The target was glycine cleavage system H protein from Carboxydothermus hydrogenoformans.

Target sequence: MSVVPKDLKYSREHEWIKVDGNIGIIGITDFAQKSLGDIVFIELPGVGDEISAGDSFGVVESVKAASDLYAPVSGKVVEVNEEVIESPQLVNEDPYGKGWMIKVEISNEAELDELLSPEDYEKLLEEEGE

Starting antibody Fv, with heavy and light chains each numbered sequentially: VH: EVQLVESGGGLVQPGGSLRLSCAASGFVSIHDVKNWVRQAPGKGLEWVGQIQPKRKGYTTHYAESVKGRFTISRDDSKNSLYLQMNSLKTEDTAVYYCARQSPIFGIVGLYWGQGTTVTVSS VL: DIVMTQTPLSLSVTPGQPASISCKSSQSLVDEFGNTLLNWVLQKPGQSPQRLIYEASKRDSGVPDRFSGSGSGTDFTLKISRVEAEDVGVYYCMQNFELITFGQGTKLEIK

Predicted structure:
């Protein structure tokens, strides 16, 4: 069913984070992009913006819904994927690769301990009826 | 599994006040729209009001029958929803349910609590 | 305010037979994305309400396929293809297009 890579951590709001040192790369999961359908618009923060765990960092709109993007961790945005802004369908096509959205310098590493492992995220998906 | 538990119901005289609480366990999103719904004895379900999440400014809406007398608030750090009921009337007698709507990424959830009974009587 | 009108208000059904409940809204429940924001909710005796159908025709998780919803715009139908004893309770249509309002309820009984 939905793909859940083993090298990521996950929020209960269906965002993923890949941690490389003090940098986190953030996007939405395969389950989230399938649930949205065809994505047509993405709004992301700017480089230098601060985000807080649990707060919205952007907006995604599909042919059937608009939804906020929620930060899995707190940090400062250091890179934004301009390619997904120009071509939002990349999130549908490659949610864990070309569909990445922002990179942040993580300001509170303890917040990573509150995120789900791939196994716990798979369990959450089963409990929510996937 | 999310469990929602209401509390604070009881017997109160007309003109009195009560504060209801709704606590959640399990997966809980602070981005949910949270509602109060009530059911008078032998009657159907009646929406009481709702509170929007923080991103929407915690904006509240109320049914006309309770507007000006009831106040909804939420405390996201405690995963809690509140209903302050003032100037209570006998027609406010009901079981009060909390309900949350969870529309993230086109995923539509609706979850109900167990209910708490409020009796407004002389 | 969106008014939701259900018919019938009471329904008595022999086990194994079909049942059908109608709901009409005072205005369209179709949003800007084309979704129909109509729900069917069941309250079994002594229990909290539980949603059966959302977006007019989509079954919630764990809901048996004998329950089906149809319609769009302002006219909606809930069907139960074969009523079972566990299906007794009060069925409400509920709109969440603009705030929330409920129909009057339809009490389903086994005869």
């Amino acid at each position: 069913m939905s793909v859940v890579p083993k090298d990521l951590k996950y929020s209960r709001e269906h965002e993923w984070i890949k941690v490389d040192g003090n940098i986190g790369i953030i996007g939405i999961t395969d389950f989230a992009q399938k649930s949205l359908g065809d994505i047509v618009f993405i709004e992301l923060p700017g480089v230098g913006d601060e985000i807080s765990a649990g707060d919205s960092f952007g907006v995604v709109e599909s042919v059937k819904a608009a939804s906020d993007l929620y930060a899995p961790v707190s940090g400062k945005v250091v890179e934004v994927n301009e390619e997904v802004i120009e071509s939002p369908q990349l999130v549908n096509e490659d949610p864990y690769g070309k569909g990445w959205m922002i990179k942040v310098e993580i300001s509170n590493e303890a917040e990573l301990d509150e995120l789900l492992s791939p196994e716990d995220y798979e369990k959450l998906l089963e409990e929510e009826g996937e | 599994e999310v469990q929602l538990v209401e509390s604070g119901g009881g017997l109160v005289q007309p003109g009195g006040s009560l504060r209801l609480s709704c606590a959640a366990s399990g997966f809980v999103s602070i981005h949910d729209v949270k509602n109060w719904v009530r059911q008078a004895p032998g009657k159907g379900l009646e929406w009481v009001g709702q509170i929007q999440p923080k991103r929407k400014g915690y904006t509240t809406h109320y049914a006309e029958s309770v507007k000006g007398r009831f106040t909804i608030s939420r405390d996201d750090s405690k995963n809690s929803l509140y209903l302050q009921m003032n100037s209570l009337k006998t027609e406010d007698t009901a079981v009060y349910y909390c309900a949350r709507q969870s529309p993230i990424f086109g995923i539509v959830g609706l979850y109900w609590g167990q209910g708490t009974t409020v009796t407004v009587s002389s | 305010d969106i008014v939701m009108t259900q018919t019938p208000l009471s329904l008595s059904v022999t086990p194994g037979q079909p049942a059908s409940i109608s709901c009409k809204s005072s205005q369209s429940l179709v949003d800007e994305f084309g979704n129909t924001l109509l729900n069917w909710v069941l309250q079994k005796p002594g229990q909290s309400p539980q949603r059966l159908i959302y977006e007019a025709s989509k079954r919630d998780s764990g809901v048996p396929d004998r329950f089906s919803g149809s319609g769009s715009g302002t006219d909606f139908t809930l069907k139960i293809s074969r009523v079972e004893a566990e299906d007794v309770g009060v069925y409400y249509c509920m709109q969440n297009f603009e705030l929330i309002t409920f129909g009057q309820g339809t009490k389903l009984e086994i005869k």

All structures and binding outcomes described here are computational predictions, and none was measured.

## Candidate 1: heavy R55L

Heavy R55L, in CDR-H2, scored above the starting design. Arginine had formed a salt bridge with target D68, whereas leucine lay against target D55, S56 and Y70. Elsewhere, heavy F27 gained target L116 and D120, and heavy Y111 reached target E128. Salt bridges carry a desolvation cost, so nonpolar packing beside a tyrosine ring may have been the better trade. This candidate became the parent.

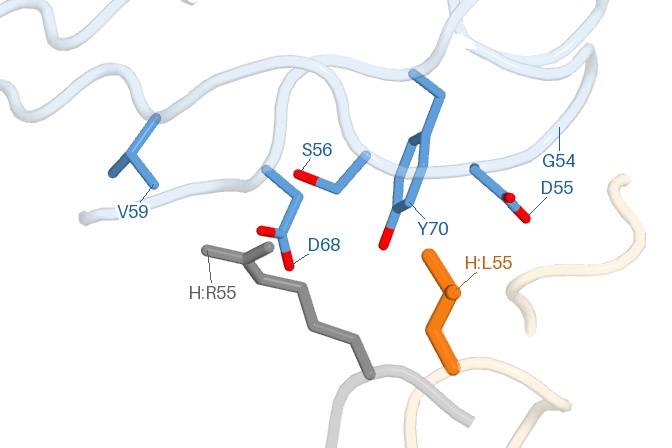
Heavy R55L, with the old side chain in gray, the new one in orange and target residues, including D55, S56, D68 and Y70, in blue. The close-ups each come from a single predicted structure, whose polar contacts are dashed; the description keeps to bonds found in a majority of the models.

## Candidate 2: heavy G106Y

The predicted effect of heavy G106Y, in CDR-H3, was strongly negative. Glycine had only grazed target L36 and A65, and the tyrosine variant could not be placed reliably. The loop, as it stood, may have been unable to accommodate a large ring.

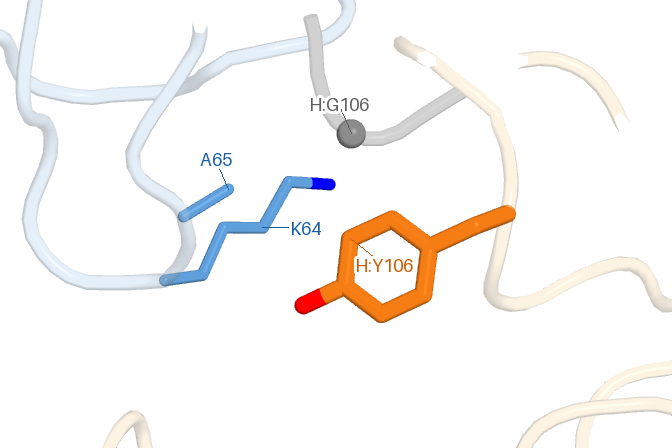
Heavy G106Y laid onto the parent's pose, near target K64 and A65.

## Candidate 3: heavy S29K and F105R, light N35W

Together, heavy S29K, heavy F105R and light N35W scored far below the parent. Heavy S29 (CDR-H1) had hydrogen-bonded to target E13, and light N35 (CDR-L1) to the backbone of target K64. Heavy F105 (CDR-H3) had nestled among target H14, I28, A32, L36, V60, S67 and L69. No dependable complex emerged. A charge in that largely nonpolar pocket was plausibly costly, but the substitutions could not be judged separately.

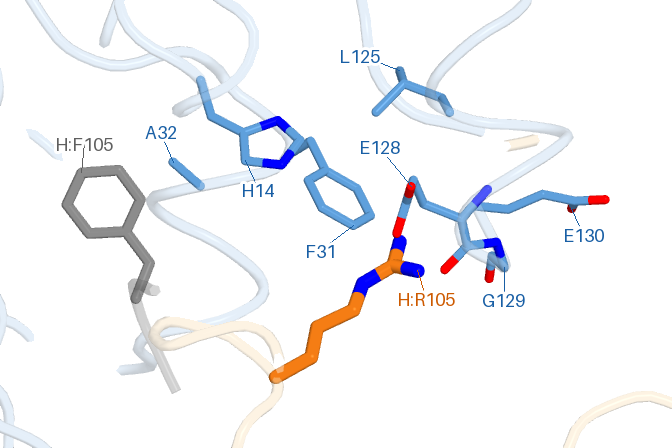
Heavy F105R overlaid on the parent's pose, with target residues including H14, F31 and A32.

## Candidate 4: heavy H31Y

Heavy H31Y, in CDR-H1, had a large negative predicted effect. Histidine had rested against target E13 and Y70 while hydrogen-bonding to the backbone of target G54. The variant's placement was uncertain, but tyrosine holds its polar group farther out and may have been unable to make that bond.

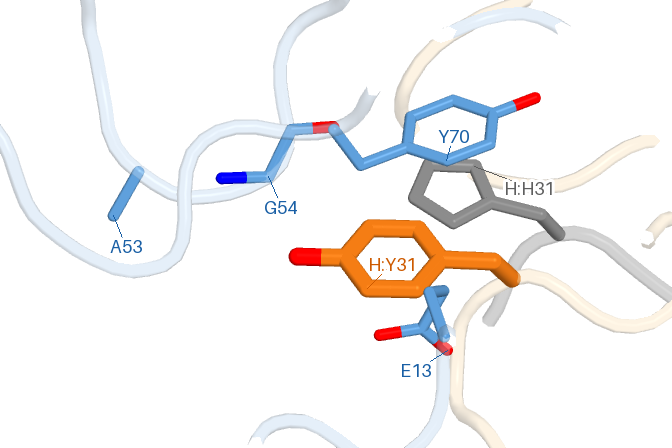
Heavy H31Y beside target E13, A53, G54 and Y70.

## Candidate 5: heavy K34M

With heavy K34M, in CDR-H1, the design scored above the parent. Neither residue touched the target consistently. Heavy I104 gained target E128, while heavy Y111 lost its packing and hydrogen bond there and heavy F27 lost target R12. These shifts did not explain the gain, which may have come from within the antibody. The new parent carried heavy R55L and K34M.

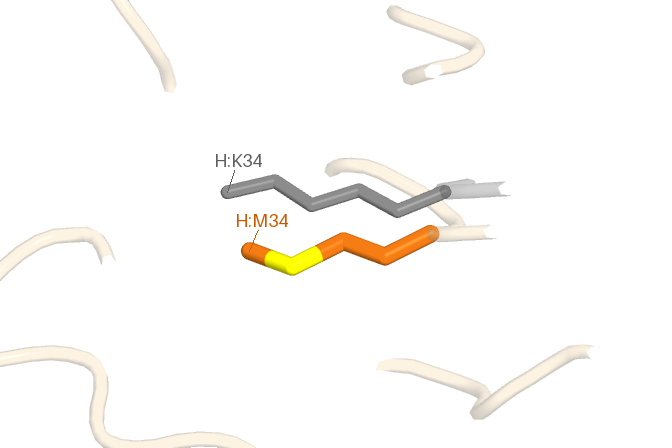
Heavy K34M, with no target residue close enough to be drawn.

## Candidate 6: heavy G106Y

Tried on the new parent, heavy G106Y scored far below it. Glycine had brushed target L36, A65 and S67, and tyrosine again gave no trustworthy complex. Heavy M34 evidently did not help the loop accept the ring.

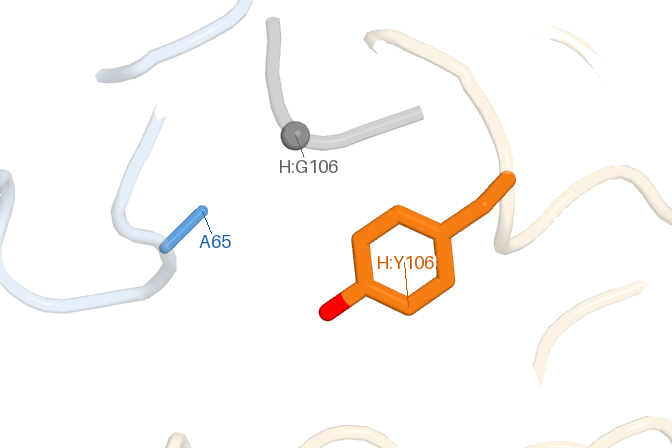
Heavy G106Y superimposed on the parent's pose, next to target A65.

## Candidate 7: light K58W

The predicted effect of light K58W, in CDR-L2, was sharply negative. Lysine had sat near target K64, so removing a like charge might have seemed helpful. Yet the variant had no reliable binding pose. Tryptophan's bulk may have outweighed any relief from repulsion.

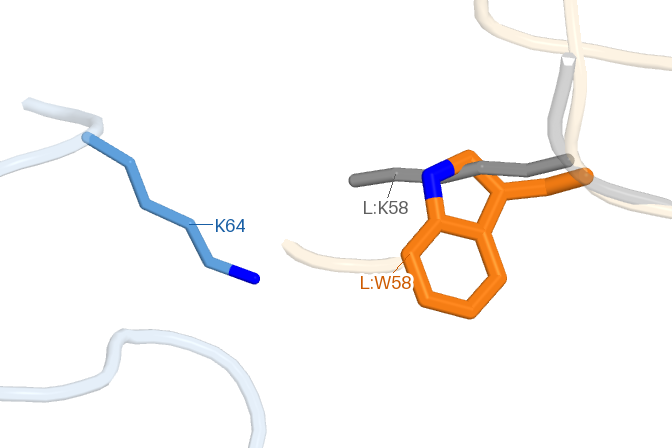
Light K58W laid onto the parent's pose, near target K64.

## Candidate 8: heavy V33I and G106Y, light N96D

The combination of heavy V33I, heavy G106Y and light N96D scored far below the parent. Heavy position 33 (CDR-H1) and light position 96 (CDR-L3) made no lasting target contact before or after. The tyrosine now settled against target A32, S35, L36 and S67. Meanwhile, heavy I104 traded target F31 and E128 for E13 and Y70, and heavy L55 lost target D55. Fitting the ring may have cost more than it returned, though no single cause was isolated.

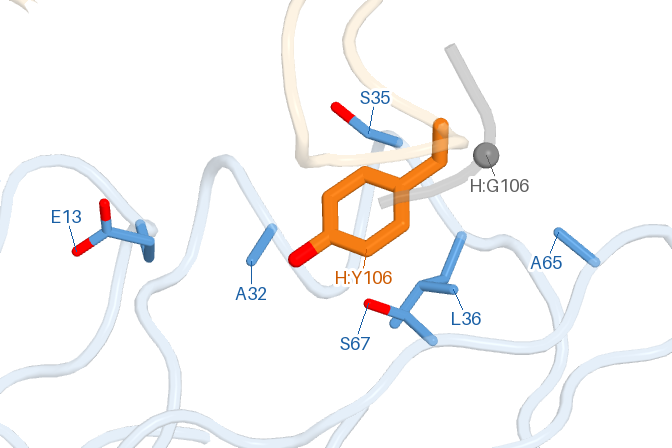
Heavy G106Y among target residues including A32, S35, L36 and S67.

## Candidate 9: heavy H31E

Heavy H31E left the design scoring far below the parent. Glutamate still touched target E13 and Y70 but lost the hydrogen bond to target G54. A carboxylate cannot donate a hydrogen bond as histidine can, and target E13 probably repelled it.

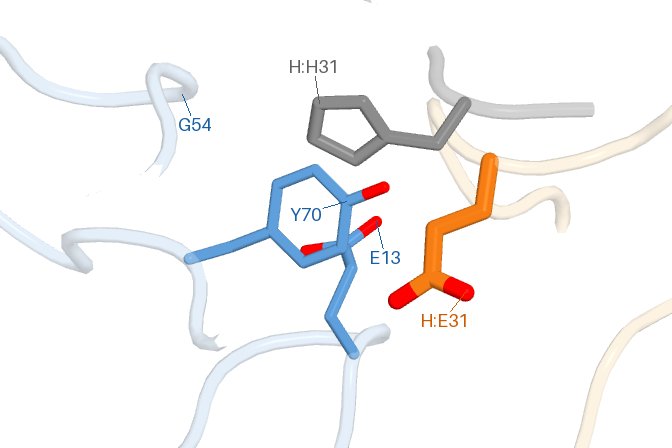
Heavy H31E with target E13, G54 and Y70.

## Candidate 10: heavy F27L and Y111L, light F33L

For heavy F27L, heavy Y111L and light F33L, the joint predicted effect was strongly negative. Heavy F27 (CDR-H1) had covered target L116, D120, K123 and L124, whereas leucine reached target R12 but gave up D120 and K123. Heavy position 111 (CDR-H3) lost a faint contact with target E128. Light F33 (CDR-L1) had spanned target E61, K64, A65 and A66, of which leucine kept only A65. Broad rings apparently covered these surfaces better, although each substitution's share was unknown.

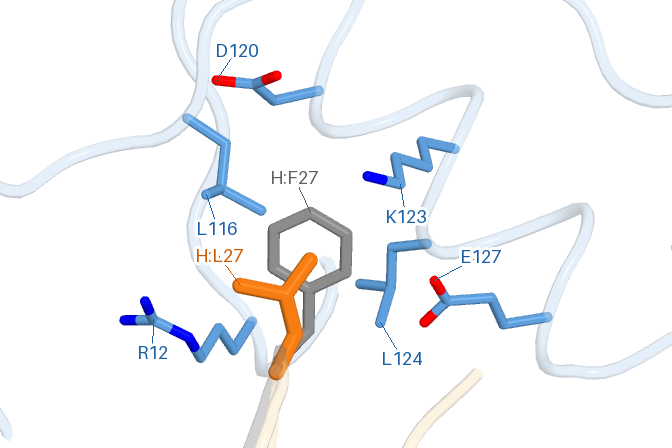
Heavy F27L near target R12, L116, D120, K123, L124 and E127.

## Candidate 11: heavy H31Q and F105I, light F33Y

A candidate carrying heavy H31Q, heavy F105I and light F33Y scored far below the parent. Glutamine preserved the bond to target G54, and tyrosine kept the old packing while adding a hydrogen bond to target E61. Isoleucine, however, retained only target S67 from the phenylalanine's pocket. The vacated pocket was the likeliest cause, but the other substitutions could not be cleared.

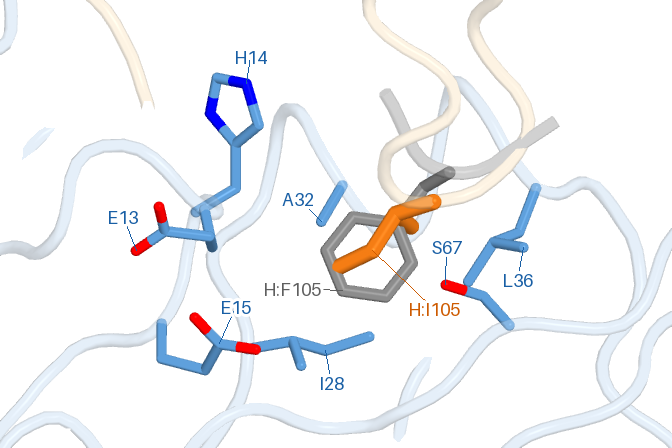
Heavy F105I with target residues including H14, I28, A32, L36 and S67.

## Candidate 12: heavy L55A and F105Y, light F33R

Heavy L55A, heavy F105Y and light F33R together had a large negative predicted effect. No convincing complex was modelled, leaving only the old contacts to reason from. Alanine shortened the side chain that had met target Y70, tyrosine added a hydroxyl to a ring in mostly nonpolar surroundings, and arginine put a positive charge near target K64. Any of these could have contributed.

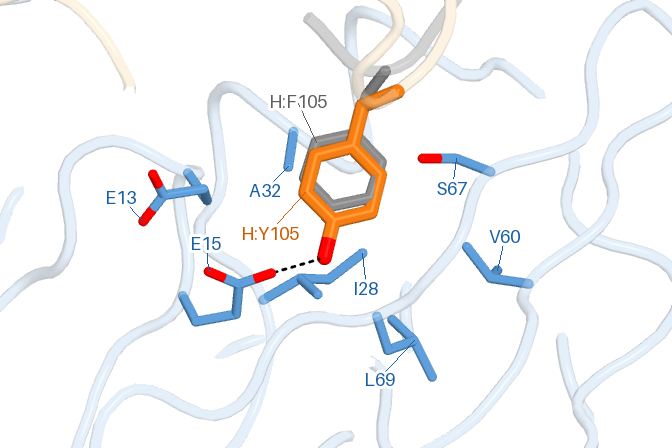
Heavy F105Y amid target residues including I28, A32, V60 and L69.

## Candidate 13: heavy H31N

On its own, heavy H31N scored far below the parent. Asparagine hydrogen-bonded to target E13 and touched target Y70 but no longer reached target G54. Heavy V28 also lost its backbone bond to target R12. Histidine's combination of reach, flat shape and hydrogen bonding seemed hard to replace.

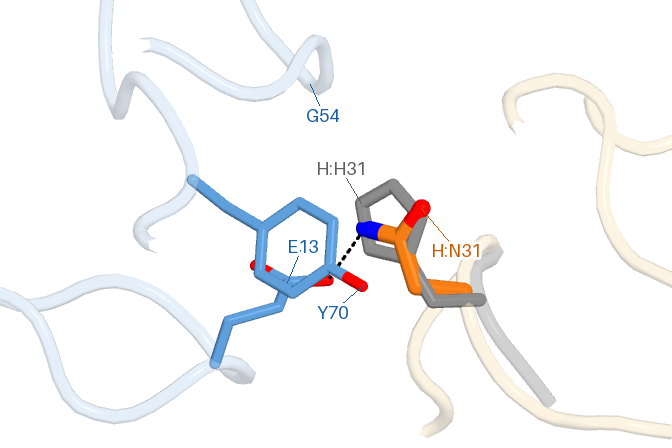
Heavy H31N beside target E13, G54 and Y70.

## Candidate 14: light F33M

The predicted effect of light F33M was strongly negative. Phenylalanine had lain across target E61, K64, A65 and A66, and with methionine the binding pose became uncertain. This suggested that the patch needed a flat, rigid ring as well as hydrophobicity.

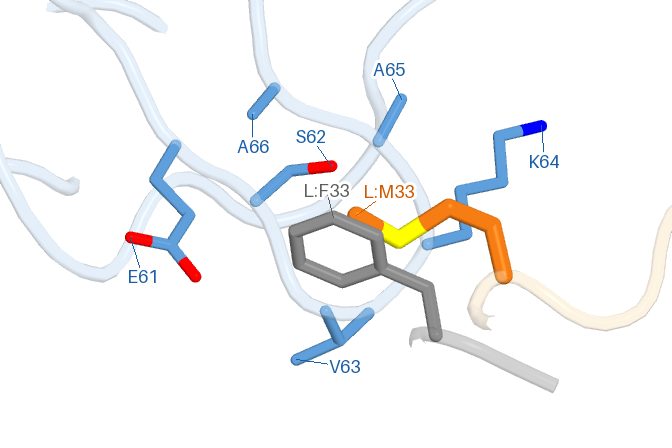
Light F33M alongside target residues E61 through A66.

## Candidate 15: heavy F27M and S29Y, light N35A

Combining heavy F27M, heavy S29Y and light N35A gave a candidate that scored far below the parent. It lacked the ring that had covered target L116 and L124, the small serine bonded to target E13, and the amide bonded to target K64. With no reliable complex, these losses could not be weighed against one another.

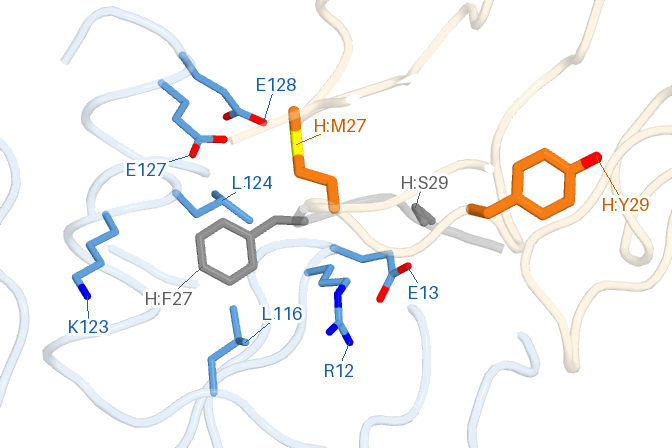
Heavy F27M and S29Y overlaid on the parent's pose, with target residues including R12, E13, L116 and L124.

## Candidate 16: heavy P103N and G106Y, light N96D

Together, heavy P103N, heavy G106Y and light N96D scored far above the parent. Where glycine had made only glancing contact, heavy Y106 lay against target S35, L36, K64 and A65 and formed a backbone hydrogen bond with target S35. Heavy G26 gained a backbone bond to target R12, heavy F27 exchanged target D120 for E127, and heavy I104 left target F31 and E128 for E13.

Neither heavy position 103 (CDR-H3) nor light position 96 touched the target steadily, before or after. Candidate 8 had shared the tyrosine and aspartate but carried heavy V33I instead of P103N. Removing proline's backbone constraint may therefore have let the loop seat the tyrosine, although no variant isolated that change. All three substitutions were kept.

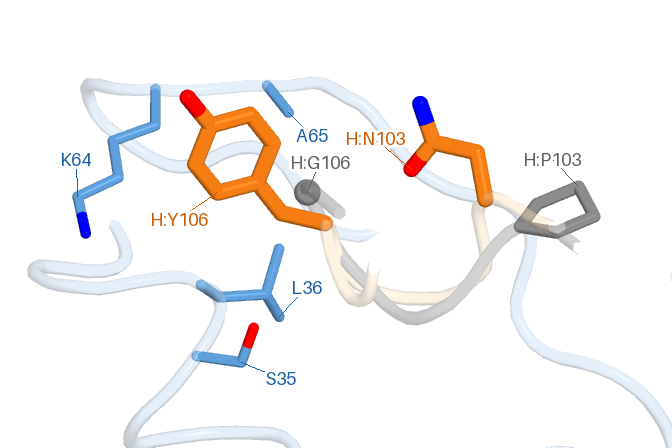
Heavy G106Y and P103N with target S35, L36, K64 and A65.

## What the predictions favored

Candidate 16 was the best of the series and scored far above the start, with a confidently modelled interface. It carried heavy K34M, R55L, P103N and G106Y, plus light N96D.

Final sequences: VH: EVQLVESGGGLVQPGGSLRLSCAASGFVSIHDVMNWVRQAPGKGLEWVGQIQPKLKGYTTHYAESVKGRFTISRDDSKNSLYLQMNSLKTEDTAVYYCARQSNIFYIVGLYWGQGTTVTVSS VL: DIVMTQTPLSLSVTPGQPASISCKSSQSLVDEFGNTLLNWVLQKPGQSPQRLIYEASKRDSGVPDRFSGSGSGTDFTLKISRVEAEDVGVYYCMQDFELITFGQGTKLEIK

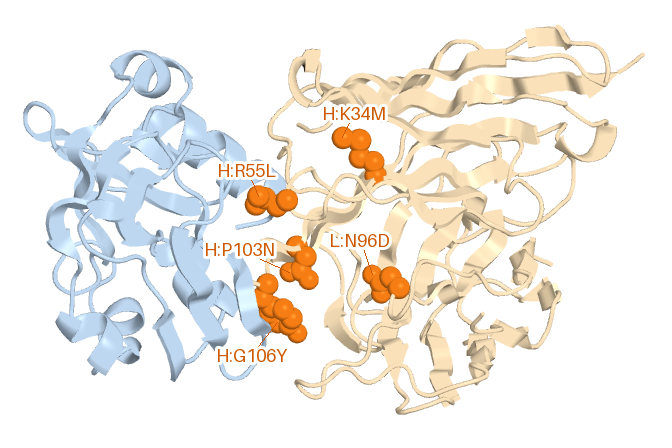
The whole final complex, with the target in pale blue, the antibody in pale orange and side chains that differ from the start as orange spheres.

The predictions favored an interface built on aromatic rings. Heavy F105 filled the pocket lined by target I28, L36, V60 and L69, heavy F27 covered target L116 and the helix bearing L124, and light F33 lay over target E61 and K64 to A66. At heavy position 31, histidine bonded to target G54 outranked tyrosine, glutamate and asparagine. The small polar residues heavy S29 and light N35 supplied hydrogen bonds to target E13 and K64, though neither was tested alone.

Leucine was preferred to arginine at heavy position 55, and methionine to lysine at heavy position 34. Tyrosine at heavy position 106 was favored only alongside heavy N103 and light D96. The predictions argued against adding that tyrosine alone, placing tryptophan at light position 58 or removing the ring of light F33. Less directly, through combined substitutions, they also disfavored removing the ring of heavy F27 or making heavy F105 smaller or more polar.